# Side-chain replacements in a nanobody against a short-chain dehydrogenase

The target is a short-chain dehydrogenase from Alcanivoracaceae, possibly a single domain of the full protein. Its binding site spans helices and adjoining strands, with both nonpolar and charged side chains. The binder is a nanobody of 118 residues.

Target sequence: MKSLKGKVMVVVDGTSDVGVQMVRALAAEGAAVVVGYAECRVSAETLVDEIIHAGGQAVALRADARQRDDMTTLFSVVREIFGRLDVLVQRAGRSGQRMLVRMSPDARRQHVNALLGVIREALVRTSGLLTVVPTPGAAAAAWVPDHATQPLPAGVLARAVLPAPQALQ

Starting nanobody: QVQLQESGGGLVQAGGSLRLSCAGSGRTSSPNMMAWFRQAPGKEREFVSSIRTSDGRTVYRDSVKGRFTIARDNAANAVYLQMNSLKPEDTAVYYCAAFSQARFNFYWGQGTQVTVSS

Nanobody residues are numbered sequentially, not by an antibody scheme. All structures and outcomes described here are computed rather than measured. Each mutant is made from, and compared with, the baseline, meaning the best design so far.

## F106T

Replacing F106 in CDR3 with threonine has a strongly negative predicted effect. The phenylalanine rests against target V59, L61 and I81, whereas the mutant cannot be placed reliably on the target. A short, polar side chain probably cannot cover this nonpolar surface. The starting design remains the baseline.

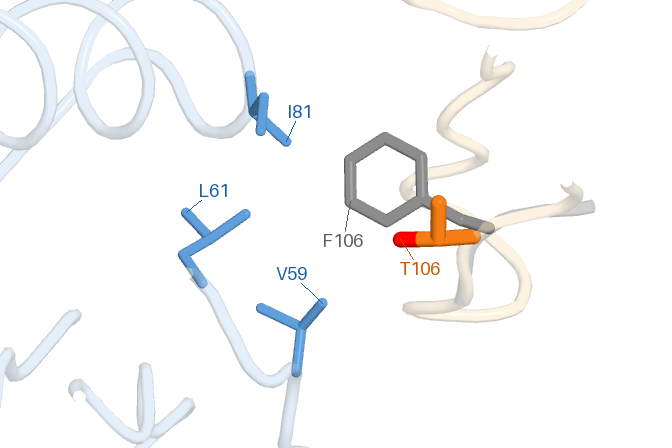
F106T beside target V59, L61 and I81, with the old side chain in gray, the new one in orange and target residues in blue. Each close-up shows one of several predicted models, with close polar atoms joined by dashes; the text counts only contacts that most of the models share.

## M33N

The CDR1 mutant M33N scores far below the baseline. Methionine lies against target I81, and with the shorter, polar asparagine no dependable complex emerges. There are therefore no new contacts from which to read a cause, and methionine stays.

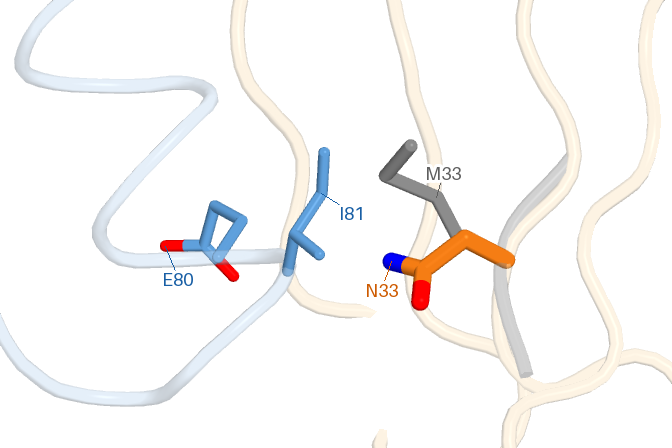
M33N, superimposed on the baseline pose, with target E80 and I81.

## N105R

N105R, in CDR3, is far superior by the score and becomes the baseline. Both asparagine and arginine only graze target I52 and V59, so the contacts do not explain the gain. One possibility is that the long, positive side chain suits the nearby acidic target residue D49, although no salt bridge to it is established in this mutant.

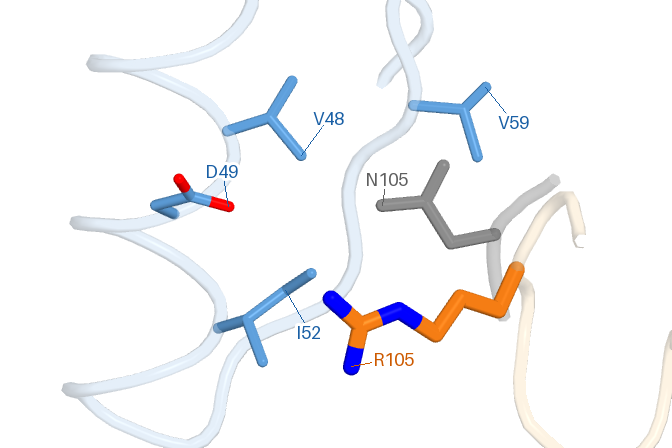
N105R with target V48, D49, I52 and V59.

## T53L

The predicted effect of T53L is neutral. Neither threonine nor leucine at this CDR2 position makes lasting contact with the target, so the added nonpolar surface presumably has nothing to meet. The replacement is not retained.

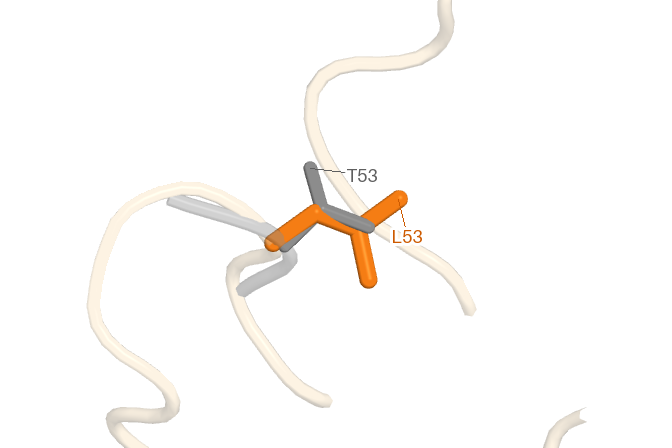
T53L, with no target residue near enough to be drawn.

## R57Y

The R57Y mutant scores about level with the baseline, which is unchanged. In CDR2, arginine lies along target E80 and forms a salt bridge with it, while tyrosine only brushes that residue. The bridge appears dispensable, perhaps because binder R52 also pairs with E80.

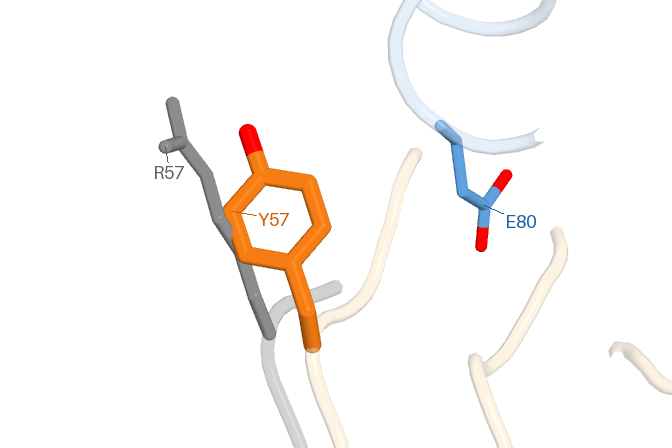
R57Y with target E80.

## F99M

F99M is inferior by the score and is set aside. The CDR3 phenylalanine contacts target I81 and F82, but methionine keeps only I81. Elsewhere, binder F37 loses target L61, binder F104 loses target A32, and the salt bridge from binder E44 to target R41 disappears. Binder M33 gains contact with target E80, and binder R105 a salt bridge to target D49, evidently without compensating. The rigid ring may help to seat the wider interface.

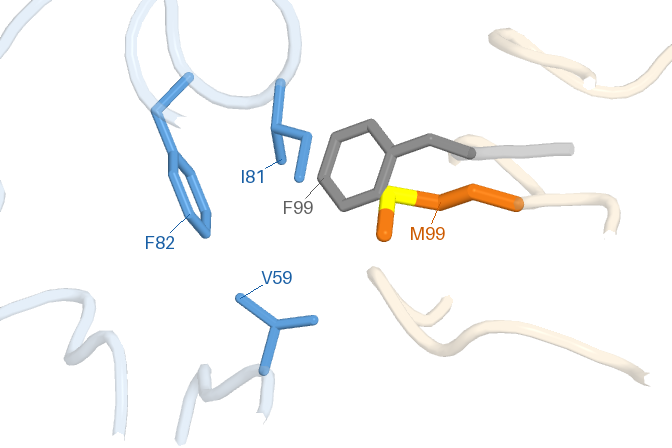
F99M with target V59, I81 and F82.

## F106V

With F106V, the design falls far below the baseline. The ring's contacts with target V59, L61 and I81 give way to an uncertain binding arrangement, as with threonine. Valine resembles threonine in shape but lacks its hydroxyl, which suggests that nonpolar character is insufficient in so small a residue. F106 is kept.

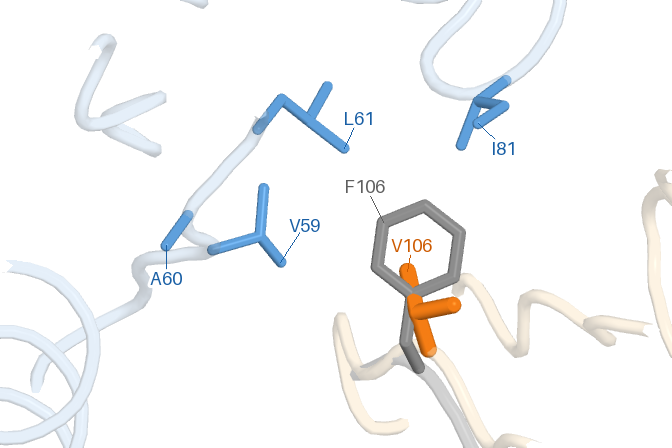
F106V with target V59, A60, L61 and I81.

## M33R

M33R has a large negative predicted effect and is discarded. Where methionine meets target I81, arginine introduces a long, positively charged side chain, and the nanobody no longer has a well-defined position on the target. Either bulk or charge could be responsible.

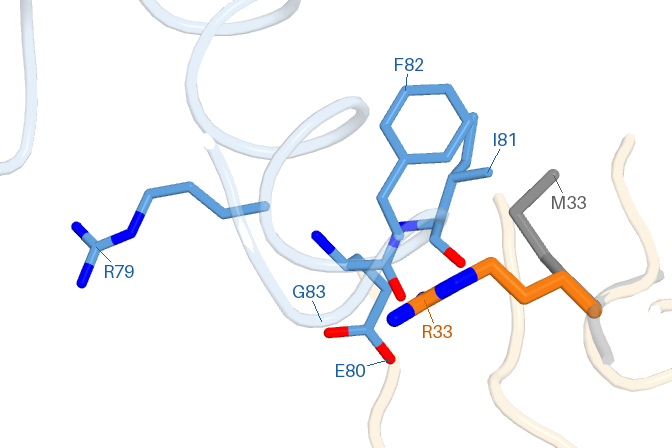
M33R, superimposed on the baseline pose, with target R79, E80, I81, F82 and G83.

## M33D

The M33D mutant scores above the baseline, and the replacement is carried forward with N105R. Aspartate trades methionine's packing against target I81 for light contact with E80 and I81. Around it, binder S50 now meets I81, binder Q101 hydrogen-bonds to the I81 backbone, and binder E44 reaches target Y37. Packing is lost between binder R57 and target E80, and between binder F106 and target V59.

The benefit may lie in this resettling. Small size alone is an unlikely cause, because the similarly sized asparagine fares badly, albeit in the starting design. Negative charge may matter, but the direct contacts do not show why, since target E80 is itself acidic.

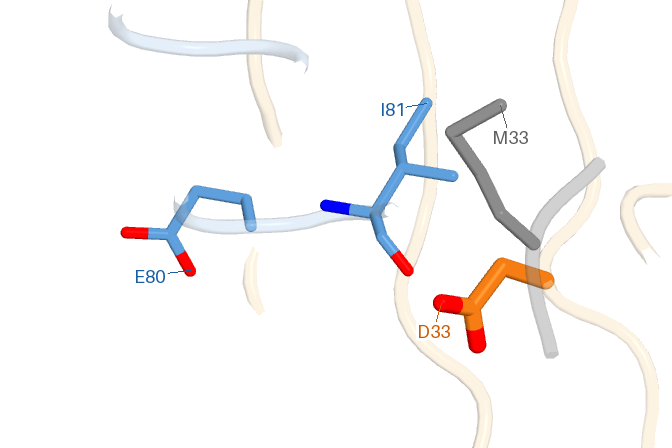
M33D with target E80 and I81.

## Q101A

The predicted effect of Q101A is positive, and it joins the baseline. This CDR3 replacement removes the hydrogen bond to the backbone of target I81, and alanine has no persistent contact of its own. Binder R57 regains its packing against target E80, while binder E46 approaches the like-charged target D70. The hydrogen bond may not repay the cost of immobilizing and desolvating a flexible glutamine.

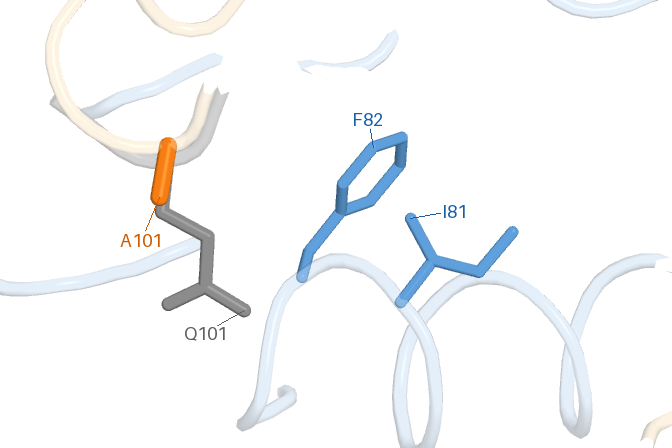
Q101A with target I81 and F82.

## F106L

F106L is far inferior by the score and is not adopted. In the present baseline, phenylalanine sits against target I81 and F82, whereas leucine only skims target V59 and L61. Binder E44 and R57 also lose their packing against target Y37 and E80, respectively. Even a sizeable aliphatic residue seems unable to match the reach and flat face of the ring.

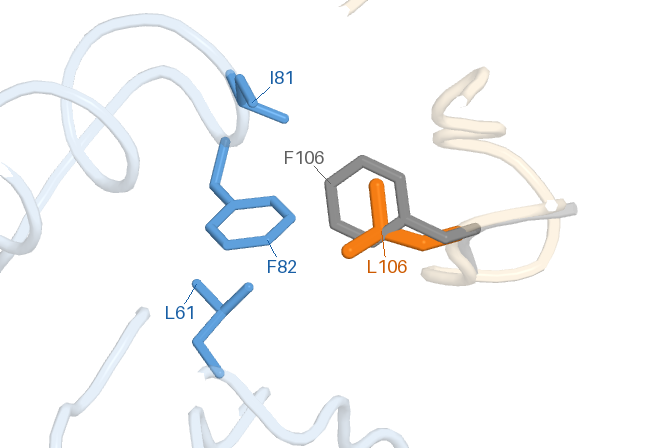
F106L with target L61, I81 and F82.

## F104W

Replacing F104 with tryptophan leaves the score essentially unchanged. The CDR3 phenylalanine covers target A32, Q57, A58, V59 and F82. Tryptophan keeps these and adds target V8 and V33, while binder R57 loses its packing against target E80. The site apparently has room for a larger ring, but broader contact brings no net predicted gain, so F104 stays.

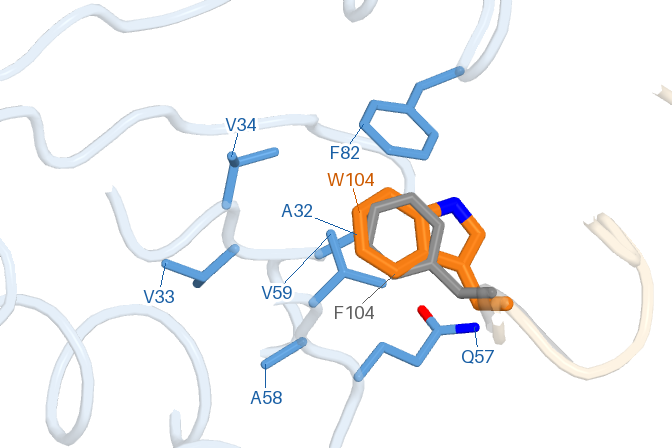
F104W with target A32, V33, V34, Q57, A58, V59 and F82.

## S50L

The CDR2 mutant S50L scores far below the baseline and is dropped. Leucine contacts target I81, as serine does, but binder D33 and R57 lose their packing against target I81 and E80, respectively. Binder F106 picks up target V59 and L61, and binder E46 moves away from target D70. A plausible reading is that leucine crowds the space around I81 and displaces its neighbours.

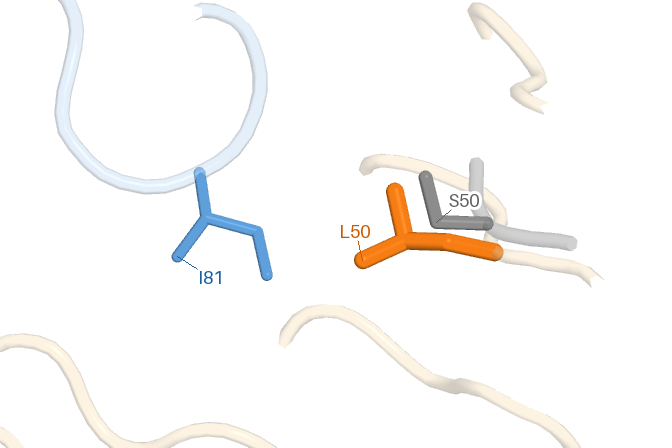
S50L with target I81.

## F106Y

For F106Y, the predicted effect is strongly negative, and the baseline stands. Phenylalanine contacts target I81 and F82, but tyrosine retains only F82. Target D69 gains a salt bridge with binder R61 and a backbone hydrogen bond with binder D62, which do not rescue the mutant. Because the rings differ only by a hydroxyl, this nonpolar site probably tolerates the extra length or polarity poorly.

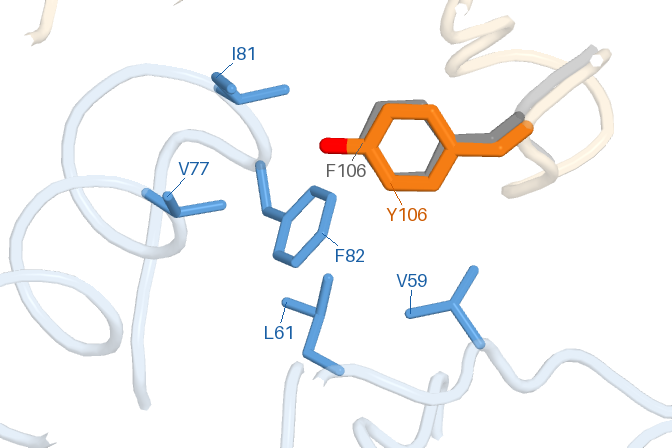
F106Y with target V59, L61, V77, I81 and F82.

## R105I

R105I is much inferior by the score, so arginine is retained. In this baseline arginine rests against target I52. Isoleucine does likewise, and binder F106 gains target V59, leaving the decline unexplained by the contacts. Since both asparagine and isoleucine score far below arginine, its length or positive charge is the likely advantage.

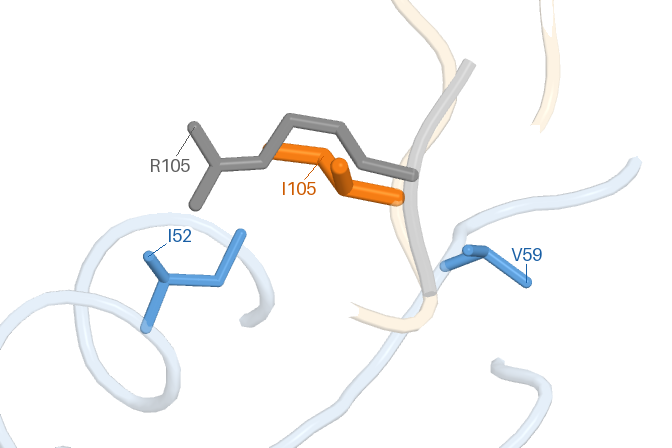
R105I with target I52 and V59.

## The design with M33D/Q101A/N105R

The best design overall carries M33D/Q101A/N105R. It scores far above the starting nanobody, and its interface is predicted with confidence.

Final nanobody: QVQLQESGGGLVQAGGSLRLSCAGSGRTSSPNDMAWFRQAPGKEREFVSSIRTSDGRTVYRDSVKGRFTIARDNAANAVYLQMNSLKPEDTAVYYCAAFSAARFRFYWGQGTQVTVSS

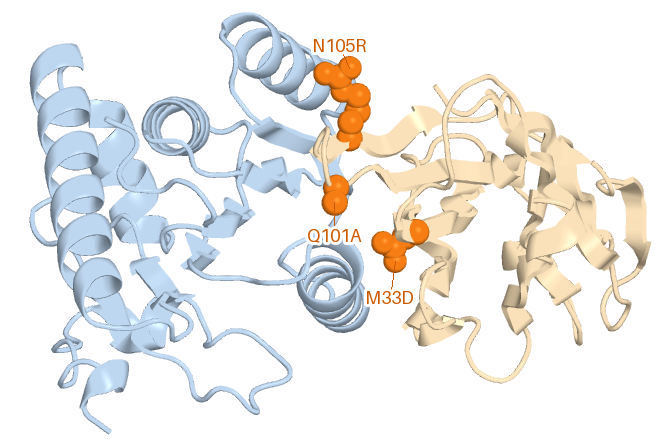
The whole final complex, with the target in pale blue, the binder in pale orange and the side chains of M33D/Q101A/N105R as orange spheres.

The predictions favor a binder that gathers CDR3 aromatic rings around target I81 and F82. Position 106 calls for phenylalanine, with threonine, valine, leucine and tyrosine all far inferior. Phenylalanine is also preferred to methionine at 99, while 104 accepts phenylalanine or tryptophan against the target's strands.

In the modelled complex, framework F37 and F47 extend the packing to target L61, T73 and V77. Salt bridges link binder R52 and R57 to target E80, and binder E44, R45, E46 and R61 to target R41, E45, R62 and D70, respectively. Of these supporting residues only R57 is tested, and it tolerates tyrosine.

Around the aromatic core, the predictions favor arginine at binder position 105, aspartate at 33, and small residues at 50 and 101, namely serine and alanine. They argue against asparagine or arginine at 33, leucine's bulk at 50, and asparagine or isoleucine at 105.